Reshaping a small binder on a strand-rich protein face

The target is a DUF6265 domain-containing protein from a Flavobacteriales bacterium, and the binder is a 70-residue minibinder. Nothing here comes from the bench: the structures are computed models, and so is every change in binding.

Target sequence: MWHRWHLAFVISIACSSTDRSGRDPAADHRPTGTPVNVTDLFGQWVDHQDNGRTQVHEHWSRSADGTPSGLGFVLSGQDTIHIEHIALLTVRDTLHYAVSIGRHGGQATLFKLVHDRDSLVFTNPTHDMPQRIVYVPQGPEAWHVIVSGTQQGHRAEDHYHFERVRQEDQTP

Starting binder sequence: MKLKKILGLGIITNYKEFEEKLKELKKYYPNYKLEKIEGDSIPEKIYLENGDTIKFYRNKIAYVPVLIKK

In silico complex, binder last:
């Protein structure tokens, strides 16, 4: 039932309403904003925190099957203290952010894409914490990532400010 | 890539796990101070008697402890 499948490759037919000559003065309710392309995630990204003592990394590429995949990890000094695996999977025609902690081939937690203009917004309202993960592009060299939710009436929000790692600018 | 625990704290995925690990921390730092939060929530920071701080990062589905030495 839930046990497999399969990136479902979906051919989306972009069927916009036809503008047939009649003027429609109420047509201004169309969505606005700039689409965010998930392929803009590819690369290596770092957020230097605590005066550089803590580094949060995300490395994005295609896996062997073509799936956009991320490796998130946290360094404290030179020590790796956390690793997570991320995949962008199409489930029933909708992109999902699938994140797992890299043990035991563990089960992924899925966050459904609900918005892709100006930011990518992934949600899972039934997850204990978080319920929301947002990727906001900040030009081609940066991402602002926001992880948030409510747990037992308490709202929390964490912010990551990723900058692209370049070969010439790799800093320990 | 090899994972390391901070003061015996690994990553934390829920409050019950945090509470259990906090009891172990208390054996070594009985006068630690939490940032006050209401309810069953994982704090942003724990201040230790030696001046060190444990800071928690929420990294998607886990809370990740980091030691900040004074």
């Amino acid at each position: 039932m839930w046990h497999r499948w399969h990136l479902a490759f979906v051919i989306s037919i972009a069927c916009s309403s036809t503008d047939r000559s009649g003027r429609d003065p109420a047509a201004d309710h169309r969505p606005t904003g700039t689409p965010v392309n998930v392929t803009d995630l590819f690369g290596q990204w770092v957020d230097h925190q605590d005066n550089g003592r803590t580094q949060v990394h995300e490395h994005w590429s295609r896996s062997a099957d073509g799936t956009p995949s991320g490796l998130g990890f946290v360094l404290s000094g030179q020590d790796t203290i956390h690793i997570e695996h991320i995949a962008l999977l199409t489930v029933r025609d909708t992109l999902h952010y699938a994140v797992s902690i890299g043990r035991h081939g563990g089960q992924a937690t899925l966050f459904k894409l609900v918005h892709d203009r100006d930011s990518l917004v992934f949600t899972n309202p039934t997850h204990d914490m978080p319920q929301r993960i947002v990727y906001v592009p900040q030009g081609p060299e940066a991402w602002h990532v926001i992880v948030s939710g409510t747990q037992q009436g308490h709202r929390a929000e964490d912010h990551y400010h990723f900058e692209r790692v370049r070969q010439e600018d790799q800093t320990p | 890539m090899k994972l390391k625990k901070i003061l015996g704290l690994g990553i934390i995925t829920n409050y019950k796990e945090f509470e259990e690990k906090l009891k172990e921390l208390k054996k070594y730092y009985p006068n630690y101070k939490l940032e006050k939060i209401e309810g069953d929530s994982i704090p942003e920071k724990i201040y230790l008697e030696n001046g060190d701080t444990i800071k928690f990062y929420r990294n998607k589905i886990a809370y990740v402890p980091v030691l900040i030495k004074k």

In its modelled pose, the starting design lays its third and fourth strands, and the loop joining them, across a face of the target built mostly from strands. That face mixes greasy and charged patches. On the binder's strand 3, K55 forms a salt bridge with the target's D50, R58 forms one with D158, and N59 hydrogen-bonds to H82 and E84. In the loop, K60 reaches the acidic pair E58 and E84, while I61 nestles among V99, I101, T109, F111 and H127. On strand 4, V64 and V66 rest against I81. At the other end of the chain, M1, L3 and K4 touch the target around D79 to I83. This design is the first template, and each mutant is judged against the template of the moment.

The first mutant carries N59L + A62G, in strands 3 and 4. For this pair, the model expects binding to rise by a large margin, so it becomes the template. N59 had hydrogen bonds to the target's H82 and E84; L59 gives those up and lies against V74 and E84 instead. G62 gains a backbone hydrogen bond to E84, where A62 only grazed H82 and I101. A greasy leucine plausibly suits V74 better than a polar asparagine does, but the two replacements came together and share the credit.

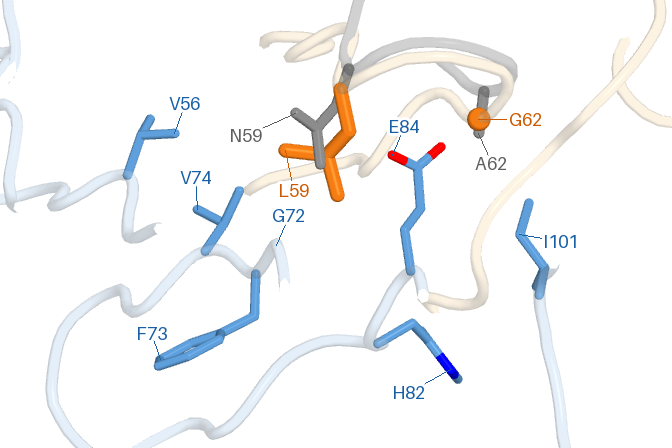
Close-up of N59L + A62G, with the old side chains in gray, the new ones in orange and target residues, including V74, H82 and E84, in blue. Each close-up shows one of several predicted models, with close polar atoms joined by dashes; the description keeps to bonds found in a majority of the models.

Next comes R58L, on strand 3. Its predicted effect on binding, judged against the template, is a plain improvement, and the mutant is carried forward. R58 had a salt bridge with the target's D158 and contacts with M129 and V147. L58 loses the charge pairing but touches M129, P130, V147, S148 and D158, and its backbone bonds to both D158 and Y160. The likely reason is that a greasy side chain fits this largely nonpolar patch, enough to outweigh the lost salt bridge.

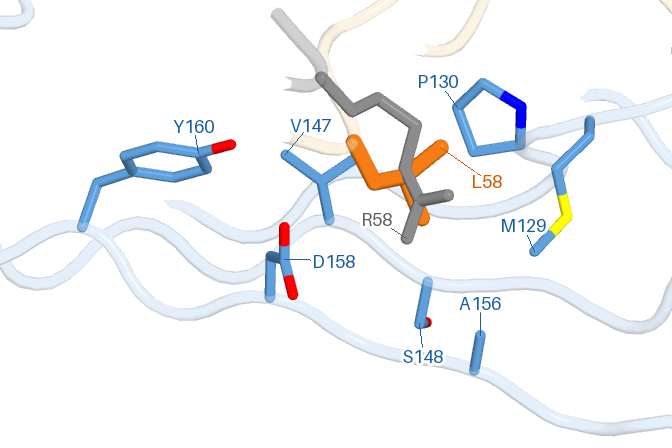
Close-up of R58L beside target residues M129, P130, V147 and D158.

The next mutant combines T13I + Y15N, in a loop and the start of helix 2. When you put these into the binder, predicted affinity for the target holds, and the template stays. T13 merely brushed the target's D128, and I13 finds no lasting partner. Y15 and N15 both sit at the edge, near Q151. With so little contact before or after, a flat result is unsurprising.

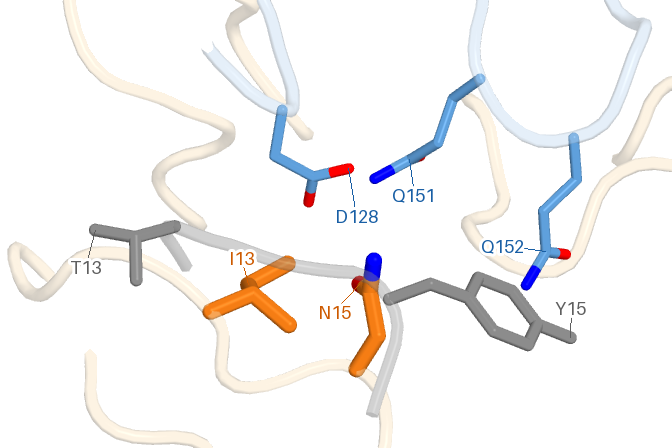
Close-up of T13I + Y15N near target residues D128, Q151 and Q152.

K60I changes the loop between strands 3 and 4. Per the model, binding relative to the template moves sharply downward, so the replacement is dropped. K60 paired with the target's acidic E58 and E84 while its chain lay along Y97, V99, I133 and V147. I60 keeps most of that greasy contact, adds F111 and gains a backbone hydrogen bond to E84, but it has no charge to offer. The loss of both salt bridges is the probable cause.

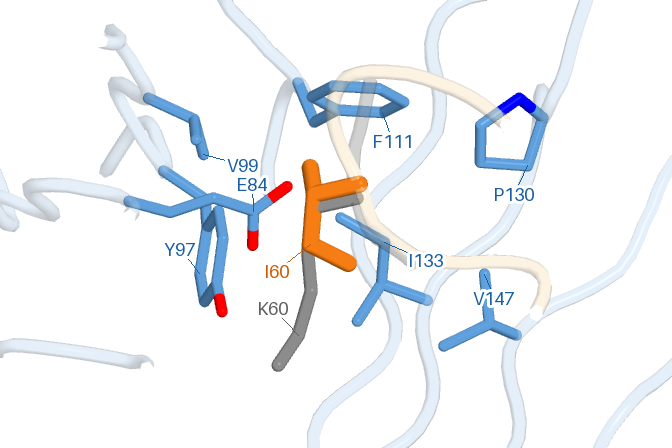
Close-up of K60I among target residues E84, Y97, V99, F111 and I133.

D40W + I42R places two larger side chains in the loop before strand 2. Predicted affinity class: compromised, by a plain margin, and the template stays. Both residues gain contacts: W40 settles on the target's A156 and E157, and R42 forms a salt bridge with D158. The new contacts do not explain the decline, and the pair alone cannot show which replacement is to blame.

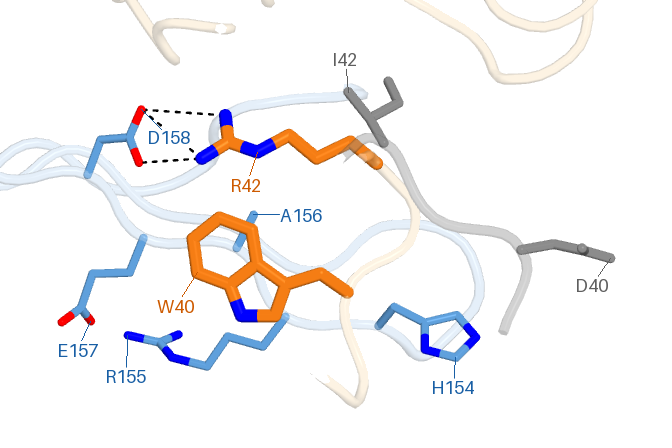
Close-up of D40W + I42R, the old binder laid onto the new pose, near target residues A156, E157 and D158.

The next mutant carries N14S + D40W + E44Y. Together they are likely a plain improvement by the model's estimate, and this mutant becomes the template. W40 now lies on the target's Q49, D158 and Y160, where D40 had only skimmed Q152. S14 stays at the fringe, and Y44 has no lasting contact, like E44 before it. A broad aromatic ring plausibly suits a surface that includes Y160, though no variant here isolates W40's share.

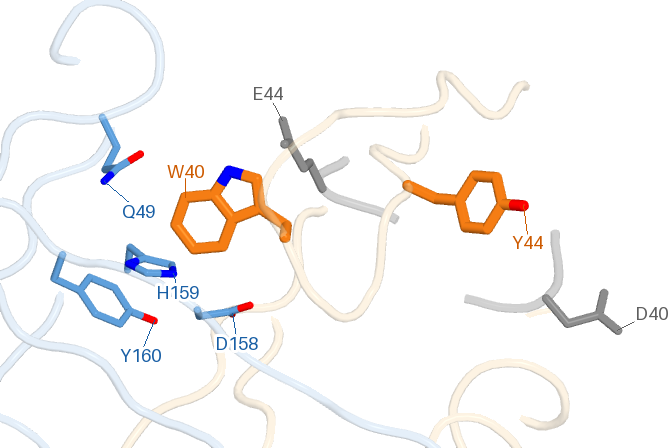
Close-up of D40W + E44Y, the old binder laid onto the new pose, with target residues Q49, D158 and Y160.

I42R now appears alone. For this mutant, the model expects binding to fall heavily, and the template stays. I42 had no lasting contact with the target, and R42 gains a hydrogen bond to Q151. Meanwhile W40 lets go of Q49 and Y160 and moves onto A156. The added charge may disturb the loop that holds the tryptophan, at a cost one new hydrogen bond does not cover.

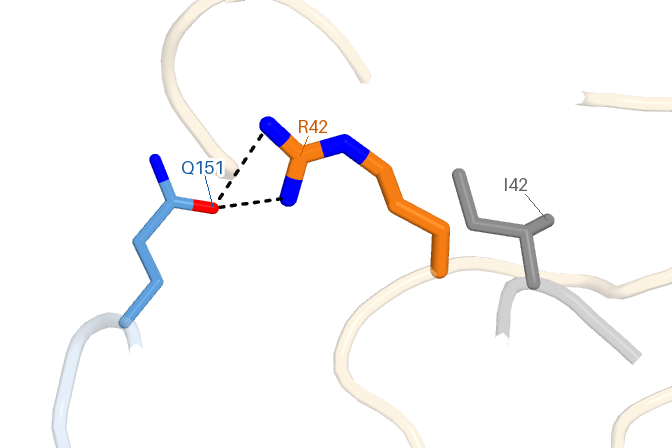
Close-up of I42R near target residue Q151.

Y15N also returns, this time by itself, in helix 2. Its predicted effect on binding, judged against the template, is a large reduction, so it is not kept. N15 picks up a hydrogen bond to the target's Q152, but W40 again loses Q49 and Y160, and T13 leaves D128. The same replacement was harmless alongside T13I before W40 was present, so the cost may come through the tryptophan's placement.

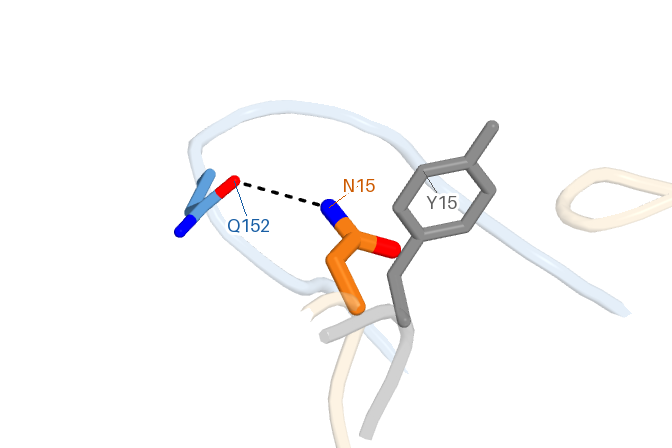
Close-up of Y15N, the old binder laid onto the new pose, beside target residue Q152.

T13I + Y15N + I42R brings three earlier replacements together. When you put them into the binder, predicted affinity for the target falls a long way, and the template stands. I13 gives up T13's contact with the target's D128, N15 bonds to Q152, and R42 finds nothing steady. W40 loses Q49, D158 and Y160 at once. Y15N and I42R were each predicted to be costly alone, so the result fits, though T13I's part stays unknown.

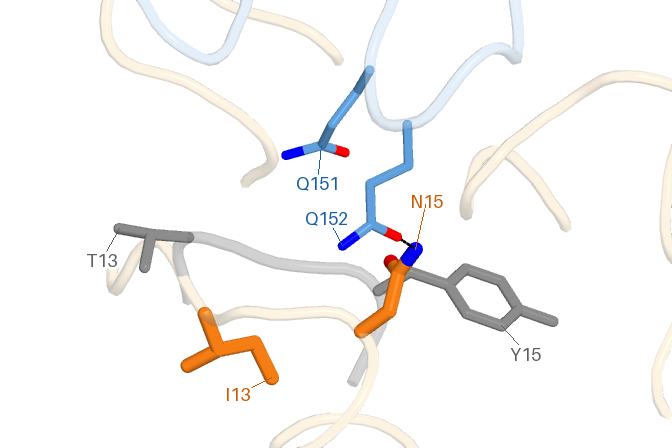
Close-up of T13I + Y15N, the old binder laid onto the new pose, with target residues Q151 and Q152.

L58R + L59Y + G62S reworks the central strands. Per the model, binding relative to the template moves plainly downward, and the mutant is set aside. R58 regains the salt bridge with the target's D158 but gives up M129, P130 and V147. Y59 touches more residues than L59 did and hydrogen-bonds to E58, while S62 bonds to H82 and E84. The whole binder also shifts, and W40 leaves Q49 and D158. Losing the greasy contact at position 58 may matter, but the three changes cannot be separated.

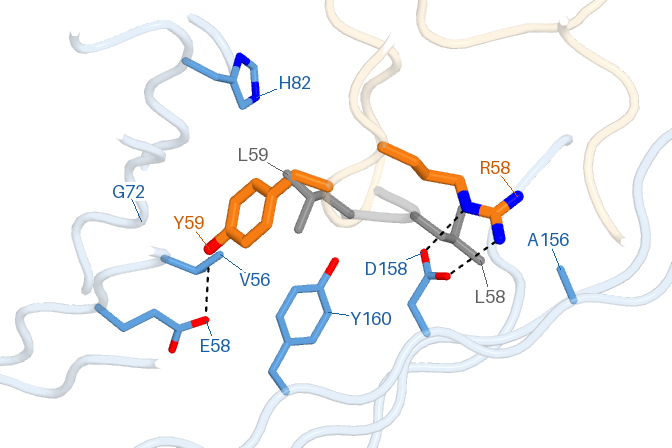
Close-up of L58R + L59Y around target residues E58, H82, D158 and Y160.

I42R + E49D changes two loop positions, neither in lasting contact with the target before or after. Predicted affinity class: severely compromised, with no change of template. W40 again trades Q49 and Y160 for A156. I42R is enough to account for the drop, given its result alone, and E49D, which merely shortens an acidic side chain, cannot be judged from this.

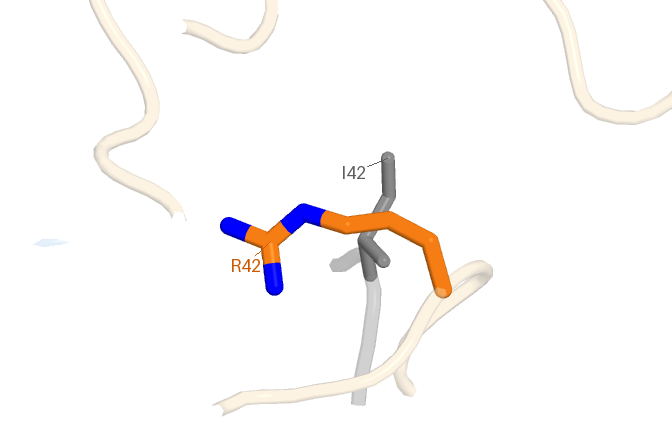
Close-up of I42R in the mutant that also carries E49D, the old binder laid onto the new pose.

S14A + G39A makes two small replacements in loops. The pair is likely a major setback in the model's view, so the template stays. Neither position does more than graze the target in either version, yet W40 loses Q49 and Y160. Glycine is more flexible than alanine, so G39A may stiffen the loop right beside the tryptophan, but S14A came with it and the contacts do not settle the matter.

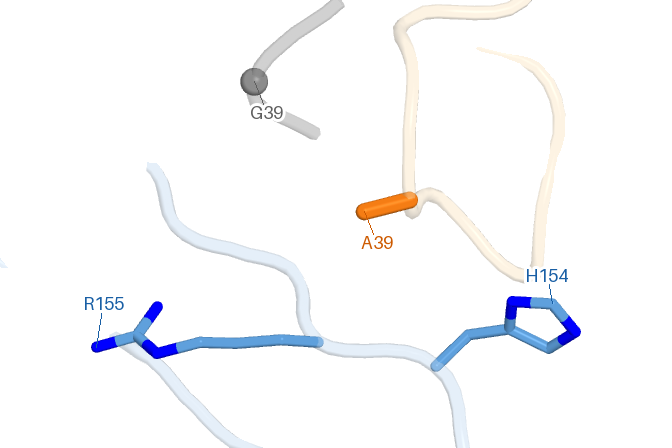
Close-up of G39A, the old binder laid onto the new pose, near target residues H154 and R155.

V66S tests strand 4 with a single replacement. For this mutant, the model expects binding to fall steeply, and it is not carried forward. V66 sat against the target's V74 and I81, and S66 only skims S76 and I81. Swapping a greasy side chain for a small polar one beside two greasy neighbors is the simplest explanation, though W40 also drifts from Q49 and Y160.

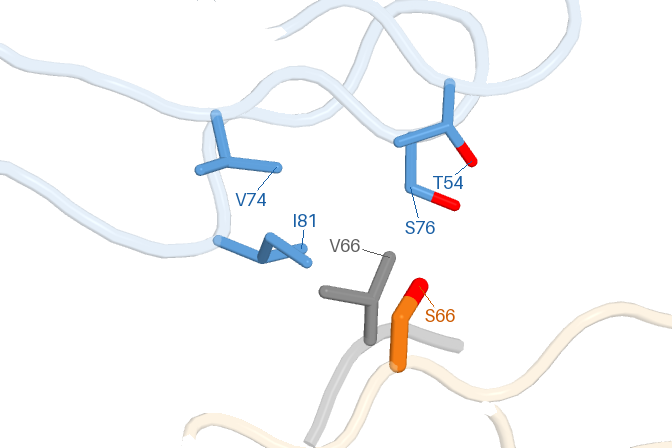
Close-up of V66S beside target residues V74, S76 and I81.

K45F + V66T touches strands 2 and 4. The predicted effect on binding, judged against the template, is a large reduction, and the template remains. K45 had a salt bridge with the target's D50, though it also sat near the like-charged R53; F45 has no steady contact. T66 keeps I81 but loses V74. Lost charge pairing and a more polar residue 66 could both contribute, and the pair does not divide the blame.

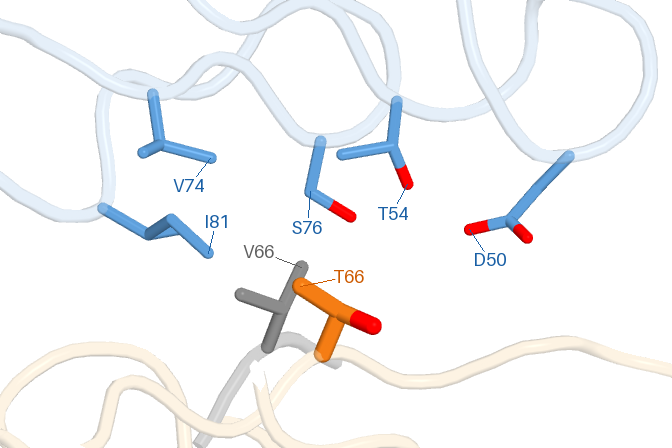
Close-up of V66T with target residues D50, V74, S76 and I81.

F56M sits on strand 3. When you put it into the binder, predicted affinity for the target drops far, and the template is unchanged. F56 and M56 alike only brush the target's D158, so direct contact explains little. What changes is nearby: W40 swaps Q49 and Y160 for A156. Losing an aromatic ring may unsettle the binder's own packing, but the contacts cannot confirm that.

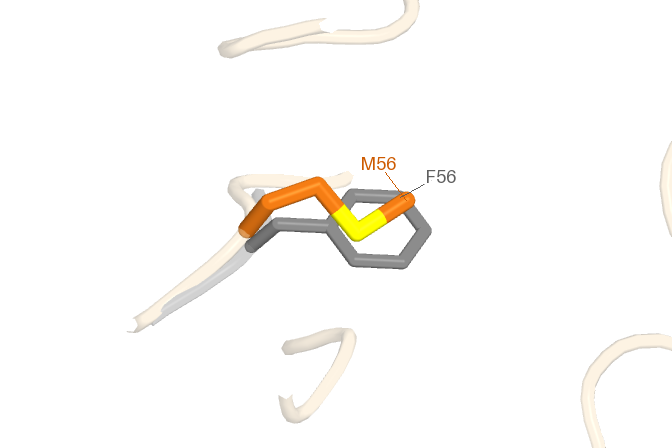
Close-up of F56M on the binder's third strand.

L67I is a gentle swap on strand 4. Per the model, binding relative to the template moves neither up nor down, so the template stays. Residue 67 meets the target through a backbone hydrogen bond to S76, which both versions make. Leucine and isoleucine are similar in size and greasiness, which fits the flat result.

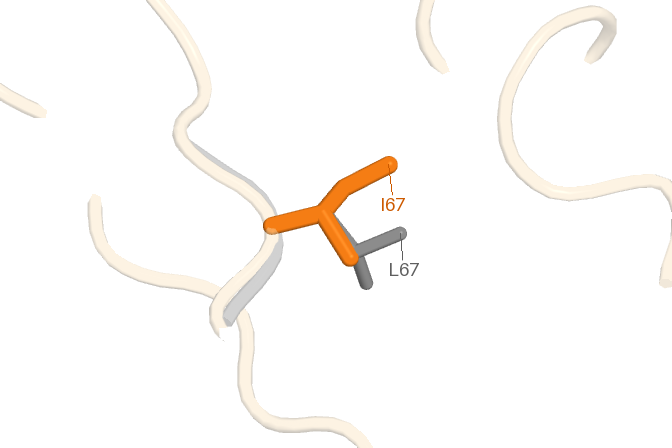
Close-up of L67I on the binder's fourth strand.

I11V + L59T + L67V trims three greasy side chains. Predicted affinity class: badly compromised, and the mutant is dropped. V11 brushes the target's H82 and I101 just as I11 did, and V67 keeps the backbone bond to S76. T59 holds H82 but loses Y160, and W40 moves off Q49 and Y160. The more polar threonine is a plausible culprit, though not an isolated one.

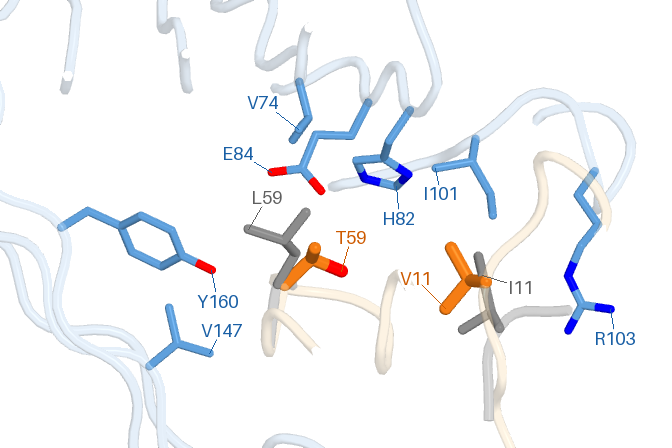
Close-up of I11V + L59T near target residues V74, H82, I101 and Y160.

I61N changes the loop between strands 3 and 4. It is likely a wash by the model's reckoning, and the template stays. I61 lay against the target's E84, V99 and I101. N61 keeps I101 and hydrogen-bonds to T109. That polar contact may make up for the greasy ones lost, and W40 stays on Q49.

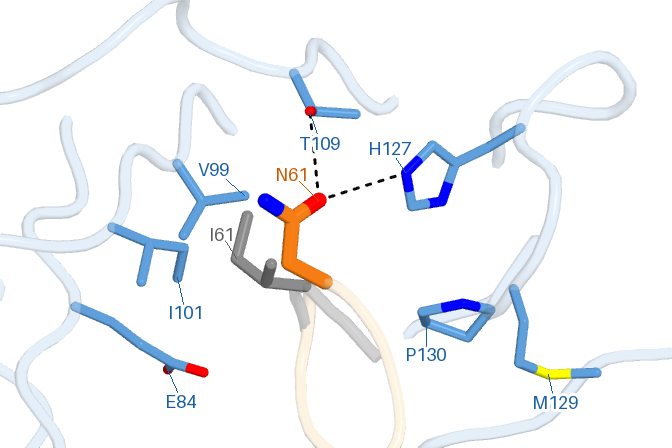
Close-up of I61N among target residues E84, V99, I101 and T109.

That leaves the mutant with N14S + D40W + E44Y, built on N59L + A62G and R58L, as the best overall. It is predicted to bind far better than the starting design, with a confidently modelled interface.

Final binder sequence: MKLKKILGLGIITSYKEFEEKLKELKKYYPNYKLEKIEGWSIPYKIYLENGDTIKFYLLKIGYVPVLIKK

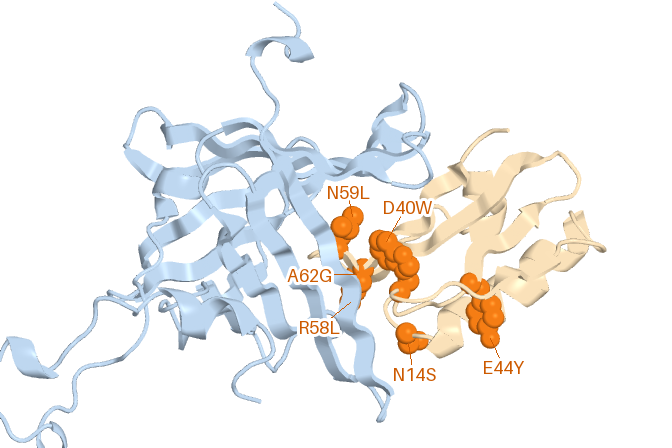
The whole final complex, with the target in pale blue, the binder in pale orange and the side chains that differ from the start as orange spheres.

What does this target want from a binder? The predictions favor a greasy center flanked by well-placed positive charge. Position 58 favors leucine, set against the target's M129, P130 and V147. Position 59 seems to favor leucine too, though it was never tested alone. Position 66 favors valine against V74 and I81, and serine there is predicted to be costly.

Position 60 needs a lysine, whose charge answers E58 and E84 while its chain lies along greasy neighbors; a purely greasy isoleucine is not enough. Lysines at 45 and 55 pair with D50, but neither was tested alone.

At position 40, the predictions favor tryptophan on Q49, D158 and Y160, with the caution that it arrived alongside other changes. Every later mutant predicted to bind worse also loses its contact with Q49, while the two that hold keep it. That is a pattern, not proof of cause, but it suggests protecting the residues around the tryptophan. Avoid arginine at 42, which accompanies a predicted decline every time it appears, and leave Y15 and F56 alone once W40 is in place, even though they hardly touch the target. Positions 61 and 67 look more forgiving: asparagine at 61 and isoleucine at 67 are each predicted to leave binding unchanged.